Biochemist: The target is pathogenesis-related protein 1 from rosid plants, possibly just one domain of it, and the binder is a nanobody.

Target sequence: MRWDNKVAAYAQNYANQRKGDCRLVHSGGPYSENLAWSNGDLTGMAAVKLWVDERPKYNYNSNTCVGGECRHYTQVVWRNSVRLGCTRVKCNNNRGTFVICNYDPPGNVAGQRPY

Starting nanobody: EVQLVESGGGLVQPGGSLRLSCAASGRISSDQPMAWYRQAPGKGRELVAGIIYGGETNYADSVKGRFTISRDNAKNTLYLQMNSLRPEDTAVYYCVAGLIALLTDDGLLSLVDPYWGQGTLVTVSS

The two are predicted to dock like this:
Amino acid sequence: MRWDNKVAAYAQNYANQRKGDCRLVHSGGPYSENLAWSNGDLTGMAAVKLWVDERPKYNYNSNTCVGGECRHYTQVVWRNSVRLGCTRVKCNNNRGTFVICNYDPPGNVAGQRPY
Amino acid sequence: EVQLVESGGGLVQPGGSLRLSCAASGRISSDQPMAWYRQAPGKGRELVAGIIYGGETNYADSVKGRFTISRDNAKNTLYLQMNSLRPEDTAVYYCVAGLIALLTDDGLLSLVDPYWGQGTLVTVSS
Repeated sequence: MRWDNKVAAYAQNYANQRKGDCRLVHSGGPYSENLAWSNGDLTGMAAVKLWVDERPKYNYNSNTCVGGECRHYTQVVWRNSVRLGCTRVKCNNNRGTFVICNYDPPGNVAGQRPY
Repeated sequence: EVQLVESGGGLVQPGGSLRLSCAASGRISSDQPMAWYRQAPGKGRELVAGIIYGGETNYADSVKGRFTISRDNAKNTLYLQMNSLRPEDTAVYYCVAGLIALLTDDGLLSLVDPYWGQGTLVTVSS
């Protein structure tokens, strides 16, 4: 999976739209999307680590999440998603930090395995 | 330090209503994510409803239209209004608070390493 400037520009544009309220809402665009918010400072690396830390909940044999959410992890490792773009913005009025990553082609396709 | 104390659980007939309360003590800001989780007998904990910065709310599909999450910052209290209760709503309900929230593909809130209350039992008898 490689950084892509078009996907990153999409992520940046959406994050800038969210800066004023930092509502944790998917953009609804053509990419798969992982979001994170913190009321403090959250680095892009820390957000990715939180998504990847879902790995123990993924059961490969059943292709399901067990014991909680795992779909941020499965998107991060999604074999067919080859383009990545991310951004982090500080929310207006000290309302925290918003992190978004977008993935192209979209992962987490129903009935498919991440690898 | 943060303490979360739930109340309002009890026995109720199907179709009935309960209102759960969670009194928070210590420093709780209005922008701190909070949620209700539940654990049915023999099952894992699942999100019921969450509330985050700016009052944005989020509900599991199984409770949409029946449950309402709200918070009263003046009283430092989180609420869950449960209407049209069903036997499958029987569970221990937990109040949780955290500093970091993630959003799932399904649009559900997920709190990272939250503080947990002790829980309050809700039983819906058939």

Where do they meet?

Structural biologist: The site spans the target's strand from Ser32 to Ser38, helical residues including Leu50 and His72, and nearby loops. The nanobody's CDR3 loop lies along that strand, assisted by CDR1 and CDR2. Numbering is sequential along each chain, with no antibody scheme. All structures and outcomes here are computed, not measured.

Biochemist: With that nanobody as the baseline, what does A101V in CDR3 do?

Structural biologist: It is predicted to be severely damaging. The binder's Ala101 makes a backbone hydrogen bond with the backbone of target Trp37, whereas the valine candidate cannot be placed reliably. Such close pairing may leave no room for a branched side chain.

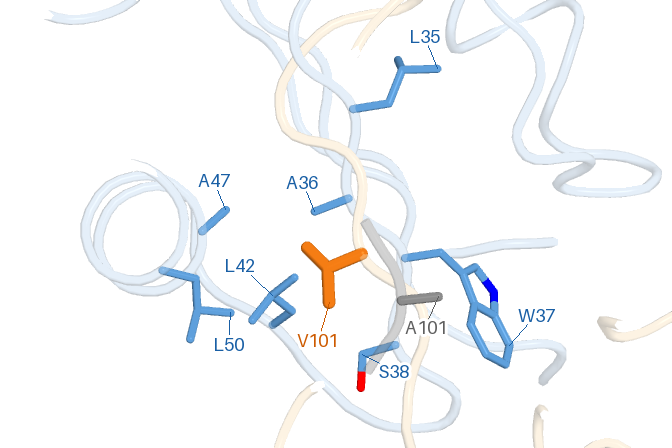
A101V laid onto the baseline pose near target Trp37 and Leu50, with the old side chain gray, the new one orange and target residues blue. Only one of the repeated predictions is pictured each time, with dashes for its possible hydrogen bonds; the text counts only contacts that most of the models share.

Biochemist: What about Y53E/A101W/T104R?

Structural biologist: That candidate is far inferior by the score. In the baseline, CDR2's Tyr53 rests against target Asp21, Trp37 and Arg95, while CDR3's Thr104 touches target His26 and Glu69. No dependable pose emerges, so the three mutations cannot be disentangled, though enlarging Ala101 is again suspect.

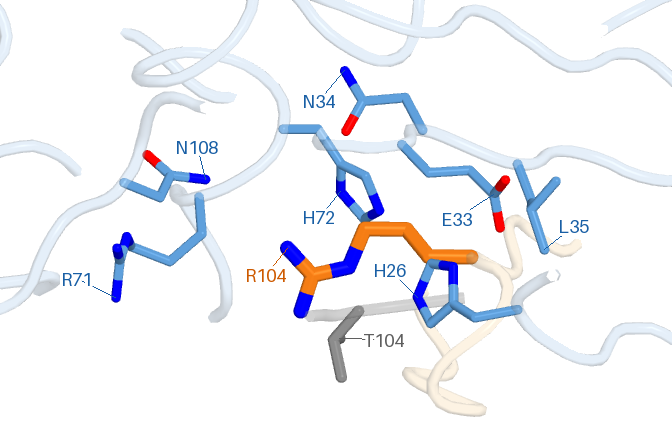
T104R laid onto the baseline pose near target His26, Arg71 and His72.

Biochemist: And P33D/E56L/L103Y?

Structural biologist: It is also far inferior by the score. Originally, CDR1's Pro33 touches target Trp37, CDR2's Glu56 forms a salt bridge with target Arg23, and CDR3's Leu103 nestles among target Leu24, Val25, His26 and Leu35. The candidate's placement is uncertain, and disturbing any of these could be responsible.

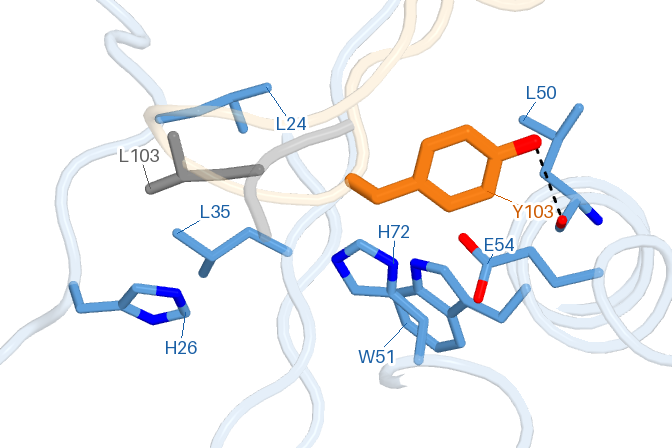
L103Y with target Leu24, His26 and Leu35.

Biochemist: How does L99H fare?

Structural biologist: It is predicted to be advantageous and becomes the baseline. This CDR3 position keeps its backbone pairing with target Asn39, while gaining packing and another hydrogen bond there, plus a backbone bond to target Ser38. Histidine's polar ring plausibly suits an amide neighbour better than leucine does.

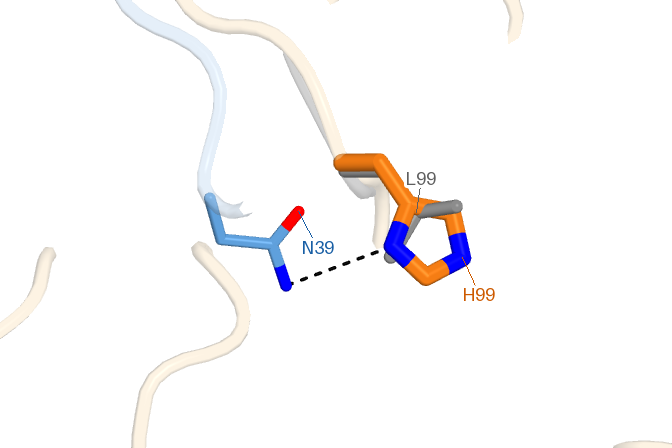
L99H beside target Asn39.

Biochemist: What happens with L102Y/T104W?

Structural biologist: The predicted damage is large. The binder's Leu102 normally sits against target Ala36, Trp51 and His72, with Thr104 close by. Two bulky aromatics may overcrowd this stretch, but there is no trustworthy pose to confirm that.

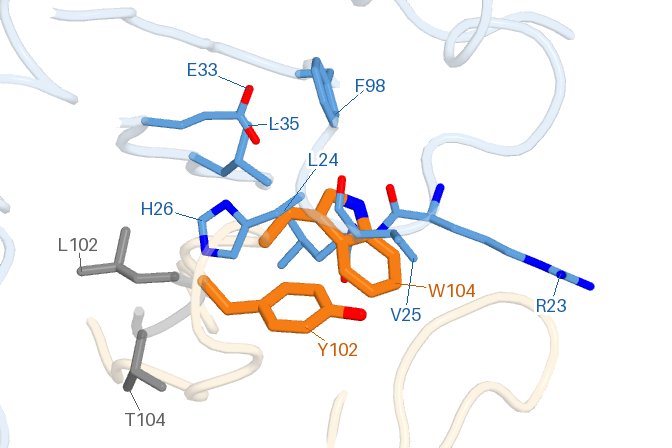
L102Y/T104W laid onto the baseline pose near target Leu24, His26 and Leu35.

Biochemist: And T104S alone?

Structural biologist: It is predicted to be tolerated, with no real gain, so the baseline keeps threonine. Serine retains the backbone bond to target His26, hydrogen-bonds to target Glu69 and His72, and touches Arg71. Threonine's methyl group seems dispensable, and extra contacts need not mean a better design.

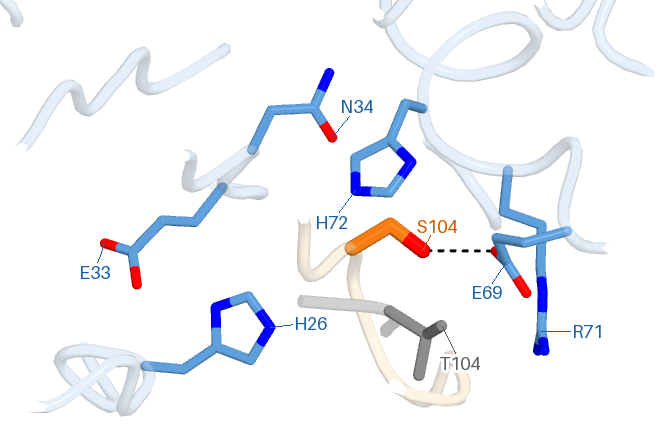
T104S with target His26, Glu69 and His72.

Biochemist: What does I100D do?

Structural biologist: This candidate is inferior by the score. The binder's Ile100 leans on target Leu50; aspartate instead hydrogen-bonds to target Asn39, and the nanobody sits differently. The new polar contact apparently cannot replace the hydrophobic one.

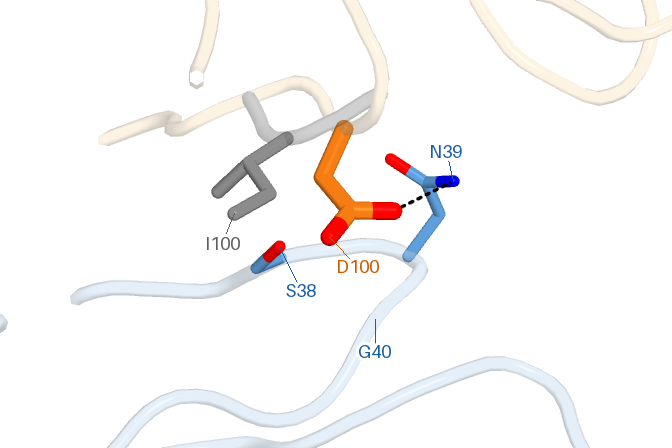
I100D near target Ser38 and Asn39, with the old binder laid onto the new pose.

Biochemist: What about I100M/L103H?

Structural biologist: The pair is predicted to be strongly damaging. Methionine still reaches target Leu50, and histidine occupies leucine's place, adding hydrogen bonds to target Leu24 and His26. However, binder His99 loses a bond to target Asn39, and binder Thr104 loses its bond to His26. Burying a polar ring may be costly, though neither mutation is isolated.

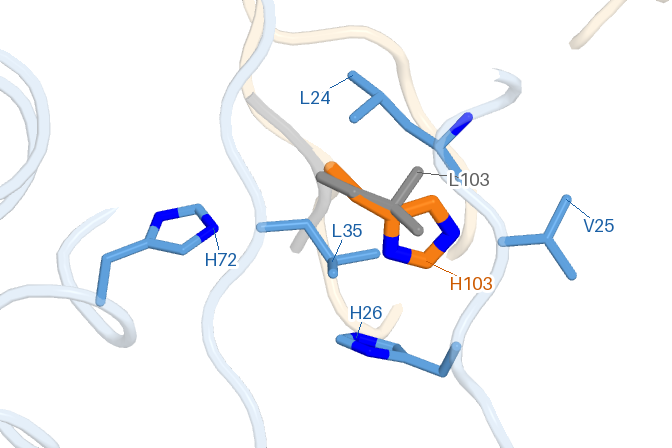
L103H among target Leu24, His26 and Leu35.

Biochemist: And V112A, further along CDR3?

Structural biologist: It is about level by the score and is not carried forward. Alanine touches target Leu50 as valine does, and binder Asp31 picks up contact with target Asn39. Valine's extra bulk seems unnecessary.

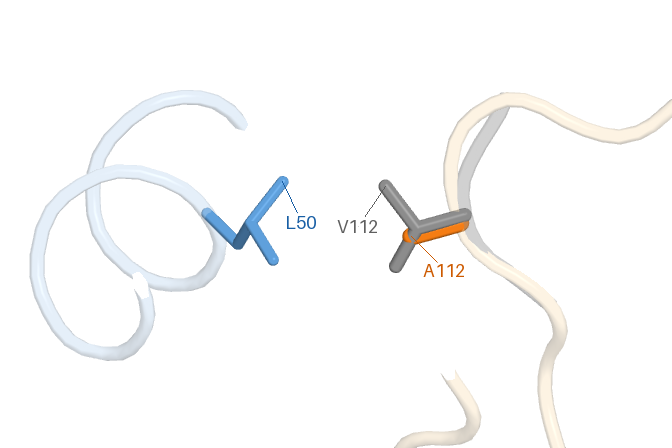
V112A beside target Leu50.

Biochemist: How does L102F/S110N compare?

Structural biologist: By the score it is far inferior, and its position on the target is unresolved. Binder Ser110 only grazes target Glu69 in the baseline, whereas Leu102 is closely surrounded. Crowding by phenylalanine is therefore the likelier cause, though unproven.

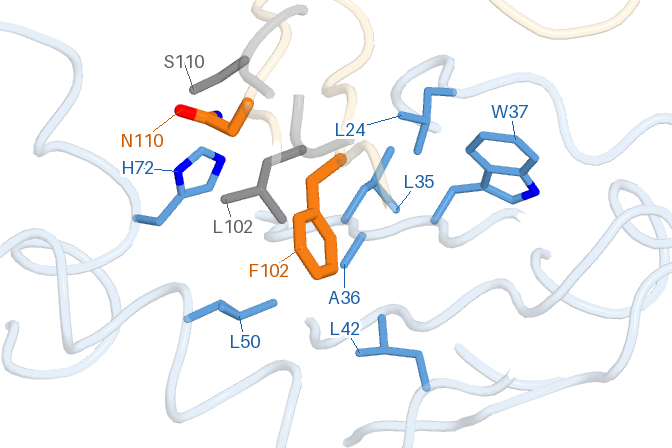
L102F/S110N laid onto the baseline pose near target Ala36, Leu50 and His72.

Biochemist: What comes of H99T/L108R?

Structural biologist: It is superior by the score, and both mutations enter the baseline. Binder Leu108 has no consistent partner, but arginine reaches target Glu69 and forms a salt bridge. Thr99 keeps the backbone pairing and packing with target Asn39 while giving up histidine's additional bonds. The charge pair plausibly drives the gain, but the two change together.

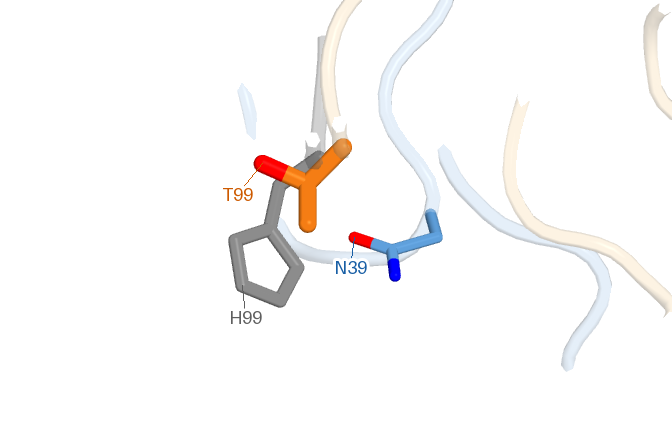
H99T beside target Asn39.

Biochemist: And T99I/L103G/D105Y?

Structural biologist: Heavy damage is predicted. Ile99 preserves threonine's contacts, but Gly103 keeps only backbone bonds, giving up the packing against target Leu24, His26 and Leu35. Tyr105 leaves aspartate's partners, target Ser32 and Asn108, for Asn34, Arg71 and His72. The space vacated by leucine is a likely contributor.

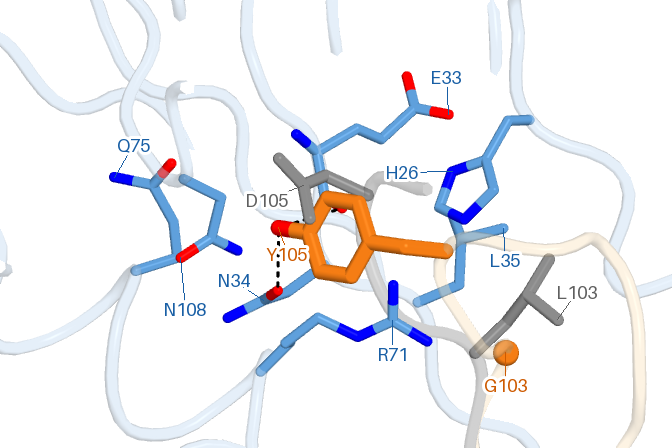
L103G/D105Y with target His26, Asn34, Leu35 and Arg71.

Biochemist: What about T99S/T104D?

Structural biologist: That is inferior by the score. Serine keeps the backbone bond with target Asn39 but loses the packing. Aspartate loses contact with target Arg71 and a backbone bond to His72, and brings its negative charge near target Glu69. Repulsion and lost packing may both matter.

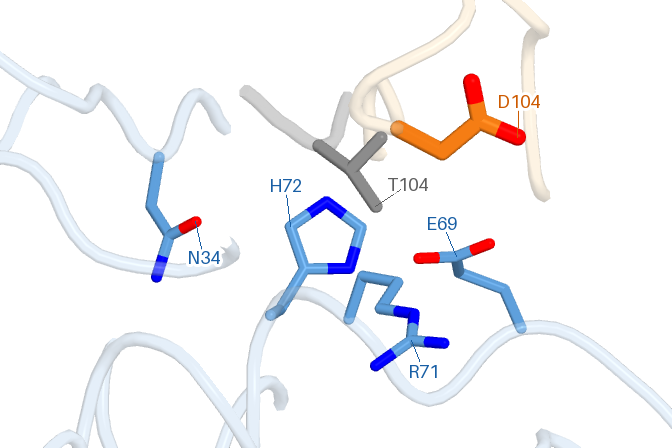
T104D with target Glu69, Arg71 and His72.

Biochemist: What does L103D do on its own?

Structural biologist: It is predicted to be highly damaging, and no credible pose remains. Leucine's surroundings include target Leu24 and Leu35, where a carboxylate would probably shed water with little compensation. This single mutation shows that the position is sensitive in itself.

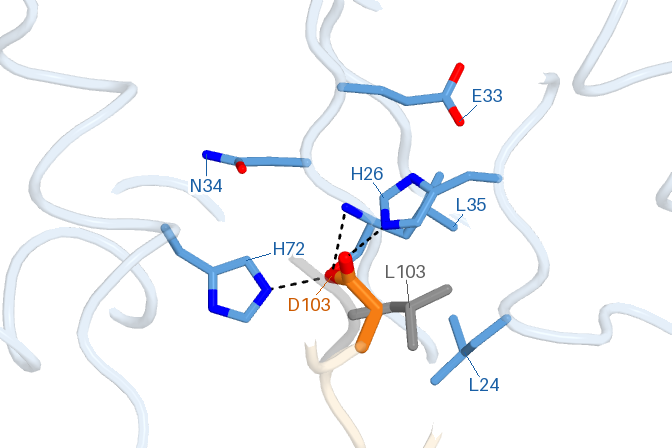
L103D with target Leu24, His26 and Leu35.

Biochemist: And T99H/D105S/S110R?

Structural biologist: The combination is predicted to be advantageous and becomes the baseline. His99 regains a hydrogen bond to target Asn39, while Ser105 retains bonds to target Glu33 and Asn108. Where Ser110 merely brushes the surface, arginine forms a salt bridge with target Glu54, lies against Glu69 and bonds to Leu50's backbone. Binder Asp106 also pairs with target Arg71. A more positive loop may suit these target glutamates, but no single mutation can take the credit.

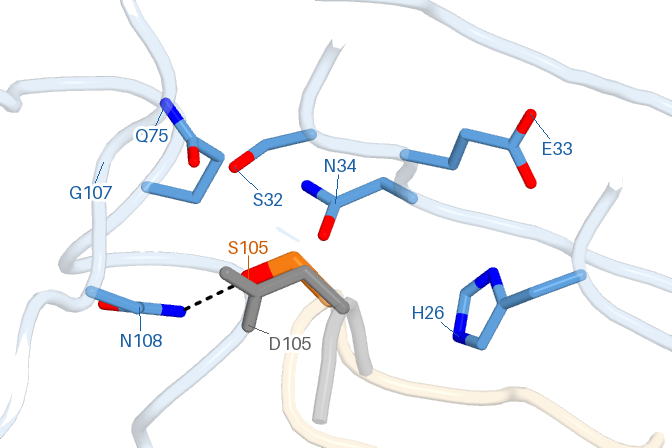
D105S with target Ser32, Glu33 and Asn108.

Biochemist: How does H99R/L102I fare?

Structural biologist: It is far inferior by the score. Arginine keeps backbone pairing with target Asn39 but loses histidine's other contacts there. Isoleucine still meets target Ala36, Trp51 and His72 but misses Leu50. Binder Tyr53 and Arg110 also lose packing against target Trp37 and Glu69, respectively. These modest changes do not fully explain so large a drop.

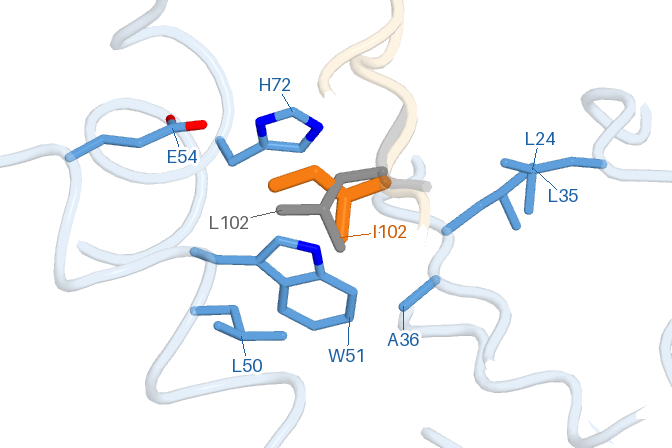
L102I with target Ala36, Leu50, Trp51 and His72.

Biochemist: Which candidate is best overall?

Structural biologist: The one carrying L99H/D105S/L108R/S110R relative to the start. It is far superior to the starting nanobody by the score, and its interface is predicted with moderate confidence.

Final sequence: EVQLVESGGGLVQPGGSLRLSCAASGRISSDQPMAWYRQAPGKGRELVAGIIYGGETNYADSVKGRFTISRDNAKNTLYLQMNSLRPEDTAVYYCVAGHIALLTSDGRLRLVDPYWGQGTLVTVSS

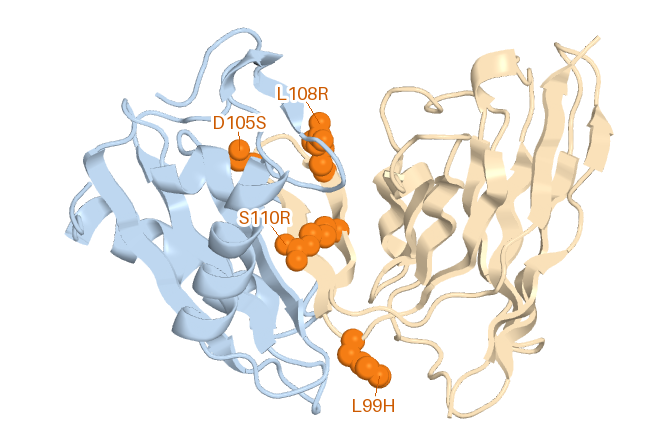
The final complex, with the target pale blue, the binder pale orange and side chains differing from the start as orange spheres.

Biochemist: So what does this target want from a binder?

Structural biologist: The predictions favor a CDR3 whose backbone pairs with target Glu33, Leu35, Trp37 and Asn39. On the binder, that goes with a small Ala101, hydrophobic Ile100, Leu102 and Leu103, and threonine or serine at 104. Pro33, Ile52, Tyr53 and Glu56 supply flanking contacts, although none is varied alone.

Around that core, the favored combination places histidine beside target Asn39, serine beside target Asn108, and arginines facing target Glu54 and Glu69. The predictions argue against enlarging binder position 101 or putting aspartate at 100 or 103. With less certainty, because the mutations come in groups, they also disfavor replacing Leu102, putting glycine or polar rings at 103, and adding bulk or charge at 104.